The target is a putative pterin-4-alpha-carbinolamine dehydratase from the Parcubacteria group, and the starting design is a 63-residue minibinder with two helices. None of these binders was made or assayed, so every structure and binding effect here is a prediction.

Target sequence: MRKAEIVYTVAMAKHCIPCEISAASMLAKEISFRLPALPGWRAENNHHLIKDFKFSDFKSALEFVNKVGSLAEEEGHHPDIELAWGKVTIKLFTHSISGLSENDFLMAEFIEALANKN

Starting design: SLAKLKRSPESLRFRLRHLERVIGEIERGLIPGLTPRERRERRAYFEAAYAYARAILEAKENQ

Predicted starting complex, target first:
Amino acid sequence: MRKAEIVYTVAMAKHCIPCEISAASMLAKEISFRLPALPGWRAENNHHLIKDFKFSDFKSALEFVNKVGSLAEEEGHHPDIELAWGKVTIKLFTHSISGLSENDFLMAEFIEALANKN
Amino acid sequence: SLAKLKRSPESLRFRLRHLERVIGEIERGLIPGLTPRERRERRAYFEAAYAYARAILEAKENQ
């Protein structure tokens, strides 16, 4: 397979080596196909993924927010986060395209893994 | 250098597994309604992303 050779050539041809391949806008068909694999997540007008996460108290919700924050910093992709007593609302979209990219779905899967670590 | 990028090896492995799944779904024709052009363009995009994430992981593991 010549995948690594192809990507190396593309990366070296760019003026500013991209930190990653720019997020591409997802097709509506891709969104519809992927969304069922994320129970409890909704796609608002194919622009945001959104889900409410429930917790037993404010402390547990805050701990989750901090884990999501650390993940966001590491991945360079930052959700909108709303913290309330016993609830965290996560909204994901890609600002540069004003819509959804595969990075939003990847982040949602990562966030689900964080939520299921108990 | 690639080794200095933020993502941890664990995060990169998670990303690689996700991308591998996405590429496989496209190759198997599982996403309804993609045109031949859309299939080629989307596959190429994800293959490039996979190879880039793989290169970062390899650079970090060679530190």

The binder's first helix lies against a helical face of the target. Binder F14 rests on target L106, E109 and F110, while H18 and R21 sit a little further along. Near the start of this helix, binder R7, S8, S11 and R15 make polar contacts with the target's acidic pair E74 and E75. The loop between the binder's helices covers target F33 with L30 and I31, and the second helix runs back past target E30 and a loop that includes A24 and L27. Each variant is built on the best design so far, the working design, and compared with it.

The first variant, E25S, is predicted to bind worse. Binder E25, toward the end of the first helix, lies against target F33 and forms a salt bridge with R34. With serine there, the complex cannot be placed reliably. Serine is short and uncharged, so it probably gives up both the charge pairing and the contact with the ring.

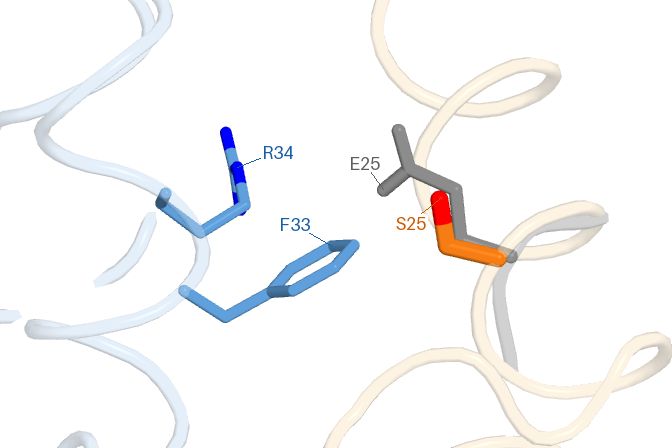
E25S beside target F33 and R34, with the old side chain in gray, the new one in orange and the target's residues in blue. Here and below, any dashes link polar atoms that lie close in one sampled model; the text follows the consensus of the predictions, so the two can differ.

E47Q, on the second helix, leaves the ranking about where it was. Neither the glutamate nor the glutamine keeps up a contact with the target, so removing this charge seems to matter little. The working design keeps E47.

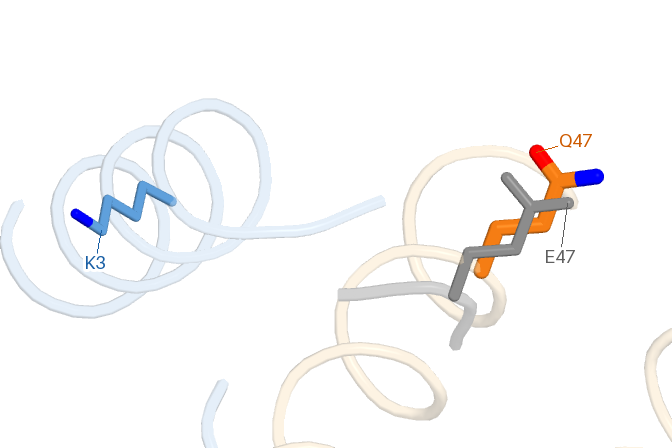
The E47Q change, shown with target K3.

With R42K, predicted affinity is essentially unchanged. Binder R42 reaches from the second helix to lie along target E30 and form a salt bridge with it. Lysine does both, and also touches target L27 and hydrogen bonds to the backbone of S25. The pose shifts, moving binder V22 from target R34 to E102. Either long, positive side chain appears to serve, and arginine stays.

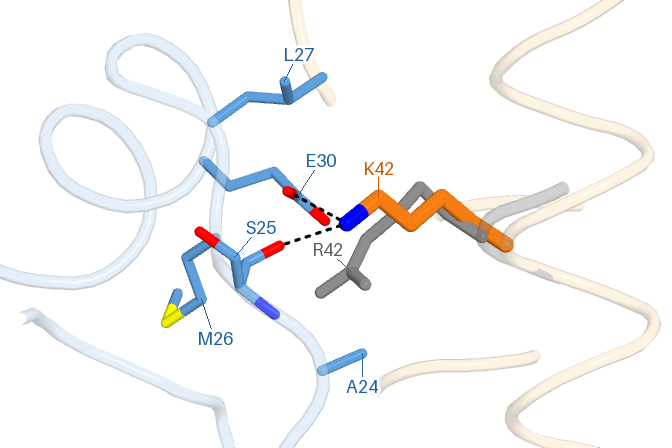
R42K with target E30 and the loop from A24 to L27.

H18F brings a large predicted gain. The histidine, midway along the first helix, hydrogen bonds to target E102 and E109 and leans on E102 and L106. Phenylalanine cannot make those bonds, but it nestles against E102, L106 and E109 and reaches F105 as well. The likely lesson is that this patch is more hydrophobic than its glutamates suggest: their carbon stems, together with F105 and L106, make a good seat for a nonpolar ring. The gain comes despite a shift in pose that puts binder R21 near the like charge of target R34. F18 joins the working design.

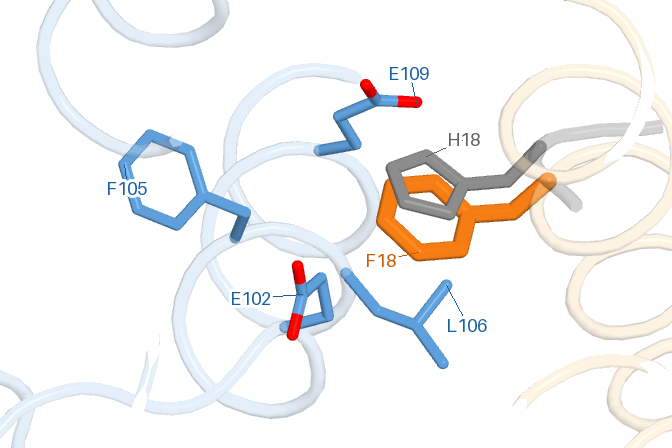
H18F among target E102, F105, L106 and E109.

Next comes R42Y, which ranks far worse. In the working design, binder R42 now forms salt bridges with both E30 and E102 of the target. The tyrosine variant has no dependable pose to inspect, but a stiff, neutral ring is plausibly a poor substitute for a flexible positive chain between acidic residues.

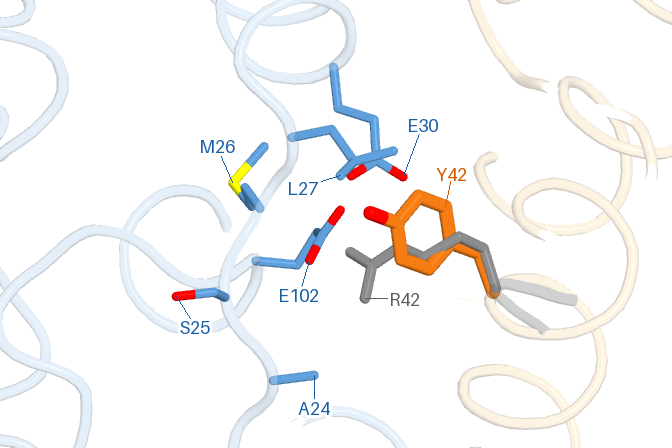
R42Y laid onto the working design's pose, with target L27, E30 and E102 among the residues drawn.

The predicted effect of E41Q is negative. This second-helix position has no lasting contact with the target before or after, though other contacts move. Binder G33 loses its backbone hydrogen bond to target K29, E38 leaves target L27, and L34 slides from K29 to E30, while P32 picks up K29 and S11 picks up F110. The effect may be indirect, and the contacts do not clearly explain it.

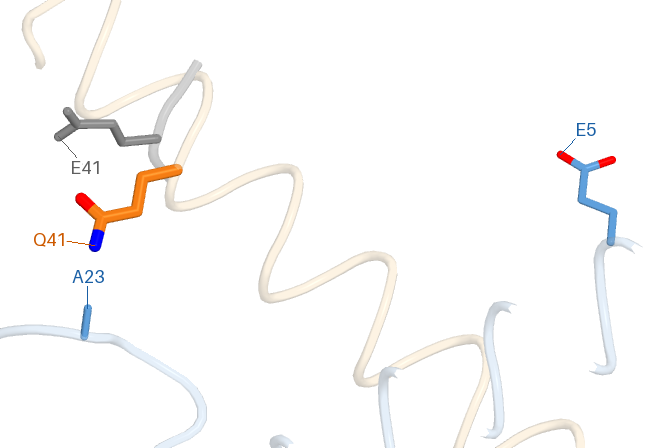
The E41Q change, shown with target E5 and A23.

A44M makes no real difference to the ranking. Methionine offers much more hydrophobic surface than alanine, but neither settles against the target from this spot on the second helix. Alanine is retained.

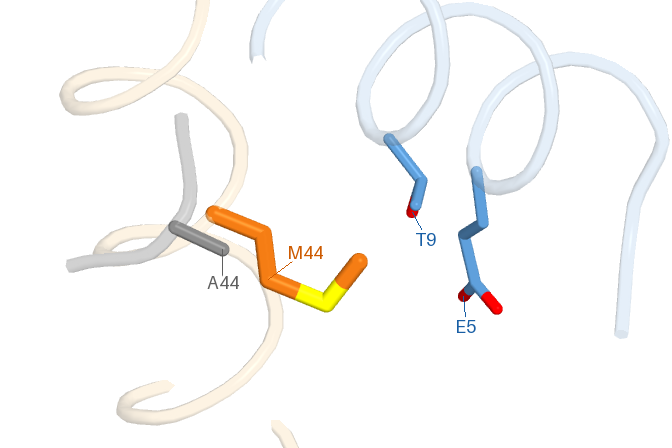
A44M with target E5 and T9.

Predicted affinity falls sharply with F18I. The phenylalanine's contacts with target E102, F105, L106 and E109 give way to a complex with no trustworthy arrangement. Hydrophobicity alone is evidently not enough here. Histidine and phenylalanine both support a defined pose and both are flat rings, whereas isoleucine is shorter and branches close to the backbone, so shape and reach probably matter too.

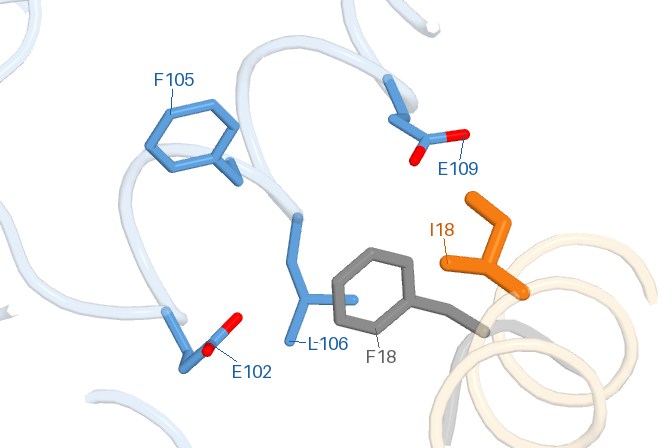
F18I with target E102, F105, L106 and E109.

Y52V ranks level with the working design. Binder Y52, late in the second helix, lies over target P18, C19 and E20, and the valine touches M12 and A13 instead. Binder L34 also loses touch with target K29. The large ring seems dispensable, but with no predicted gain from replacing it, Y52 remains.

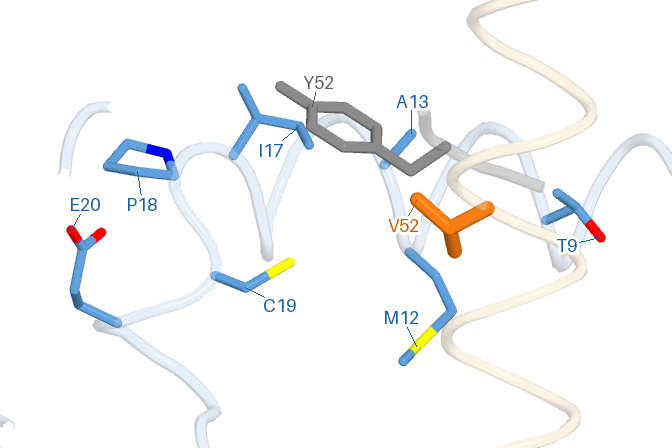
Y52V with target M12, A13, P18, C19 and E20 among the residues drawn.

Reversing a charge with E38K gives a predicted loss. Binder E38, early in the second helix, rests on target L27 and forms a salt bridge with K29. Lysine only grazes L27, and putting a positive charge near K29 is probably unfavorable. The pose shifts, and binder G33 and L34 both let go of K29. At the other end, binder K6 loses a hydrogen bond to the backbone of target E73, while R7 gains contacts with E74 and E10 pairs with target K117.

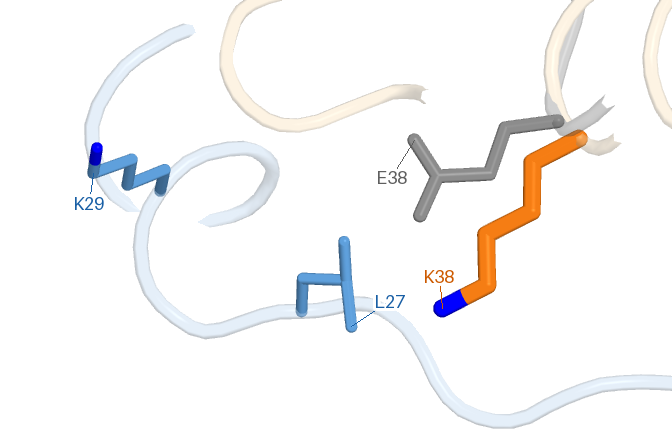
E38K beside target L27 and K29.

The A49R variant is predicted to bind better. Binder A49, on the second helix, simply touches target I21. Arginine keeps that contact, extends along A23, hydrogen bonds to the backbone of I21 and forms a salt bridge with E102. This looks like a good use of the whole side chain, with the carbon stem against the target's loop and the charged tip among polar partners. Binder K6 loses its hydrogen bond to the backbone of target E73, but the balance is favorable, and R49 is carried forward alongside F18.

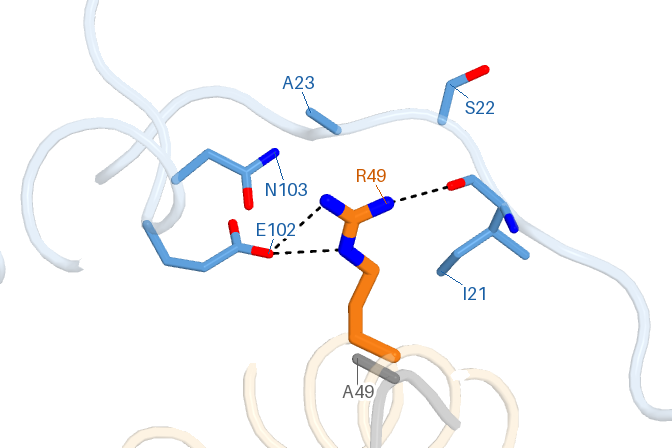
A49R with target I21, S22, A23, E102 and N103.

L2R has a neutral predicted effect. The leucine, in the binder's opening tail, touches target I17, whereas arginine finds no regular partner. Binder A51 also drops its contact with target P18. These peripheral contacts apparently contribute little, and the working design keeps L2.

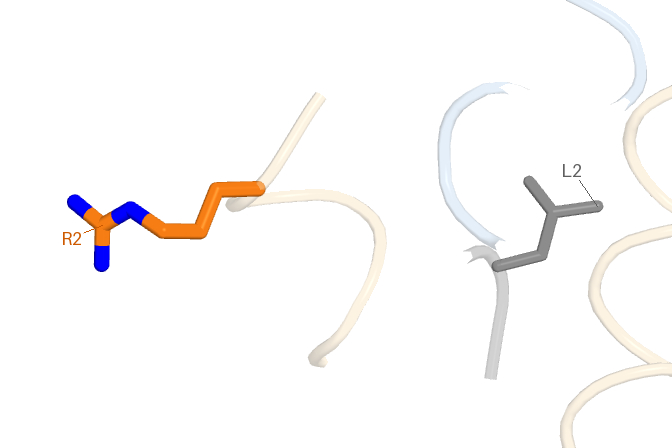
L2R, with the old binder laid onto the new pose and no target residue close enough to draw.

E38K is tried again, now with R49 present, and it ranks far worse. In this working design, binder E38 touches target L27 but shows no salt bridge with K29, so a broken bridge cannot be the whole explanation. The lysine makes no sustained target contact, and the pose shifts. Binder R7 trades its hydrogen bond to the backbone of target E75 for one to E74, and R15 loses its hydrogen bond to N103, although S11 and F14 gain contacts with target F110 and A113. Both attempts weaken the L27 contact and move the binder, which suggests that position 38 helps set how it sits.

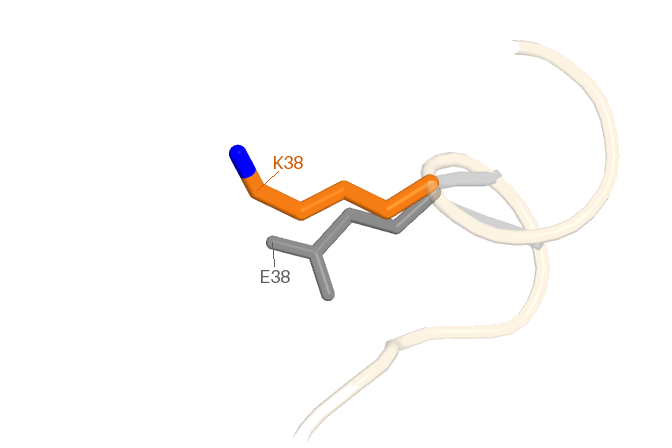
E38K, with the old binder laid onto the new pose and no target residue near enough to show.

K6L is predicted to bind about as well as the working design. The lysine, just ahead of the first helix, only brushes target E73 and E74, and leucine is similarly tentative with K3, V7 and E74. Elsewhere, binder Y52 and I56 pick up target I17 while A51 leaves P18. Neither side chain at position 6 seems to do much, and the change is not kept.

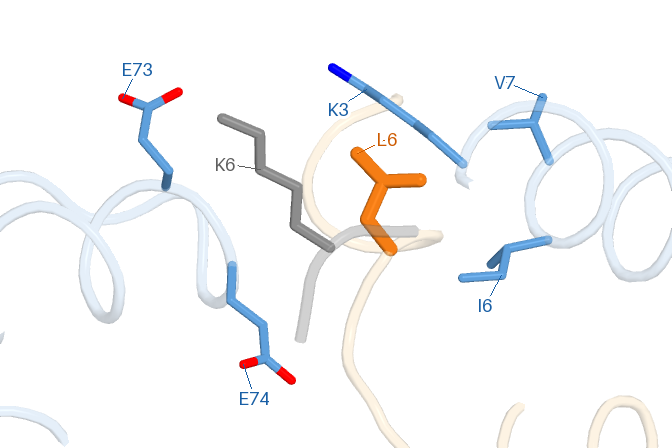
K6L with target K3, I6, V7, E73 and E74.

The ranking also holds steady with Y52T. Binder Y52 now contacts target E20, and threonine does the same, though binder A55 loses contact with target P18. Together with the valine result, this suggests that position 52 tolerates much smaller side chains, polar or not. Tyrosine stays in place.

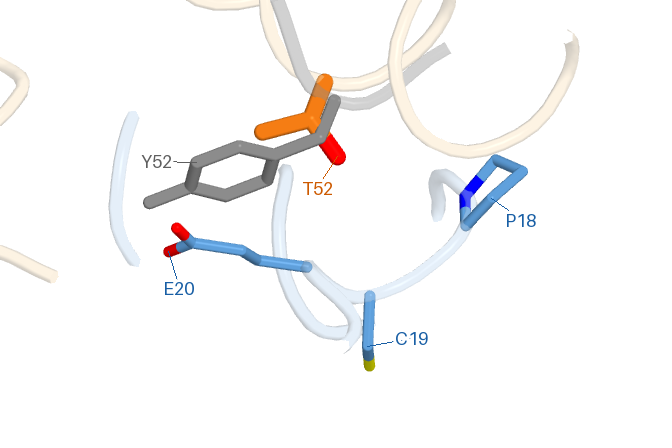
Y52T beside target P18, C19 and E20.

Y45F produces a large predicted loss. In the working design, binder Y45 on the second helix fits against target I21, A23, A24 and E102, and hydrogen bonds to both the backbone of A24 and E102. Phenylalanine lacks only the hydroxyl, yet it loses those bonds and touches just A23 and E102. Binder A48 and R49 also come away from target I21, and new contacts from K6 to target E73 and V22 to target R34 do not compensate. The hydroxyl probably fixes the ring in place and helps hold this part of the helix against the target's loop.

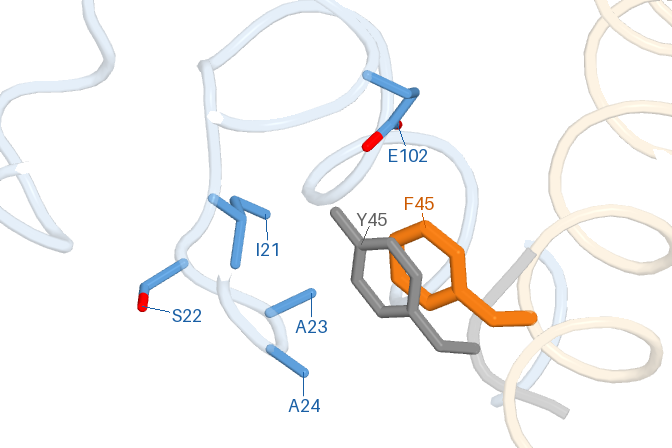
Y45F with target I21, S22, A23, A24 and E102.

With R42T, predicted affinity drops steeply. Binder R42 lies along target L27 and E30 and keeps its salt bridge with E30, while the threonine variant yields no convincing pose. Since lysine was tolerated and tyrosine was not, the simplest reading is that this position needs a positive charge on a long, flexible chain. Threonine offers neither the charge nor the reach.

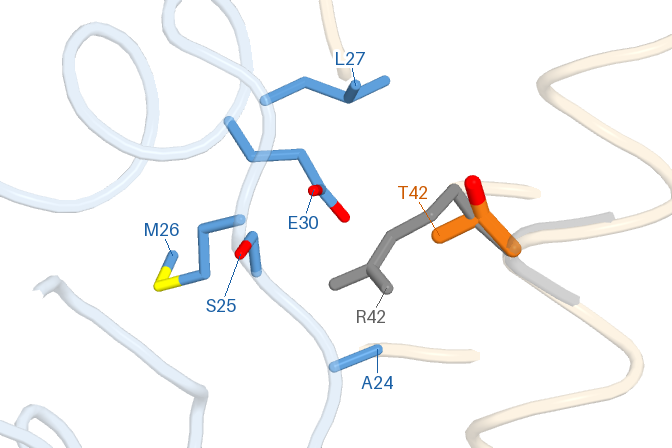
R42T laid onto the working design's pose, with target E30 and the loop from A24 to L27.

Y45I ranks far below the working design. Of the tyrosine's partners, isoleucine touches only target A24, and it cannot replace the hydrogen bonds to A24 and E102. Binder A48 and R49 again lose contact with target I21. Binder R42 leaves target L27 and gains a salt bridge with E102, and R7 and Y52 add contacts with target E74 and A13, without rescuing the variant. Both replacements at position 45 point to a need for tyrosine's polar tip, held at the right distance by its ring.

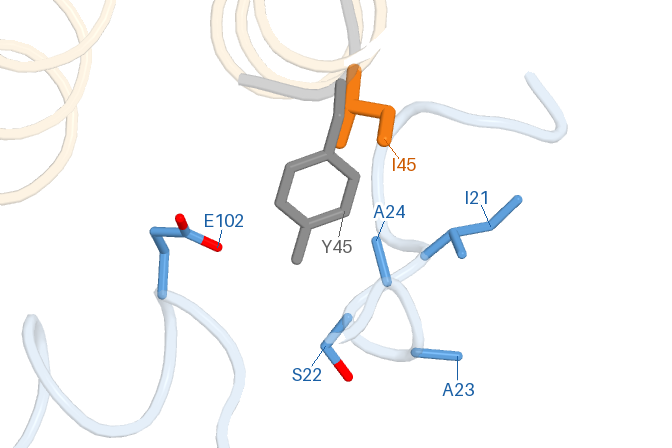
Y45I with target I21, S22, A23, A24 and E102.

The best design overall carries H18F and A49R. It ranks far better than the start, and its interface is predicted with confidence.

Final design: SLAKLKRSPESLRFRLRFLERVIGEIERGLIPGLTPRERRERRAYFEARYAYARAILEAKENQ

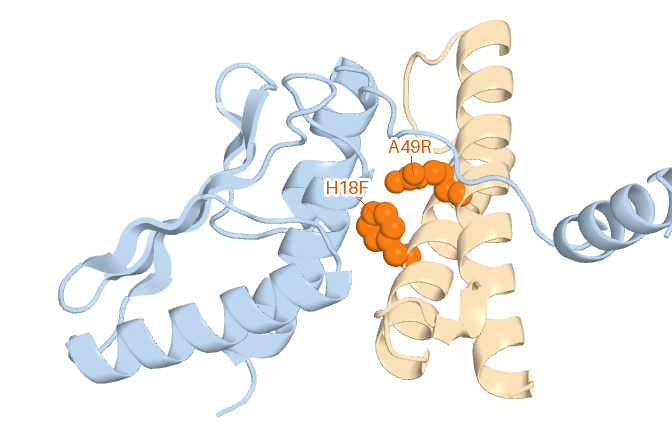
The final complex, with the target in pale blue, the binder in pale orange and the side chains that differ from the start as orange spheres.

For this target, the predictions favor a binder that covers the hydrophobic patch around target F105 and L106 and supplies polar partners to the glutamates and loop backbone nearby. Binder position 18 does best with a nonpolar aromatic ring. Position 45 calls for tyrosine, linking target A24 and E102, and position 49 benefits from an arginine that spans I21 and E102. Position 42 needs arginine or lysine facing target E30. Glutamate is preferred at binder position 25, opposite target F33 and R34, and at position 38, beside target L27 and K29. Binder F14 and the polar group around target E74 and E75 remain in the final interface, though no variant changed them.

The changes to avoid are isoleucine at 18, loss of the hydroxyl at 45, neutral replacements at 42, serine at 25 and lysine at 38. E41Q is also disfavored, a reminder that a residue can matter without touching the target. Binder positions 2, 6, 44, 47 and 52 accept the substitutions tried with little predicted effect.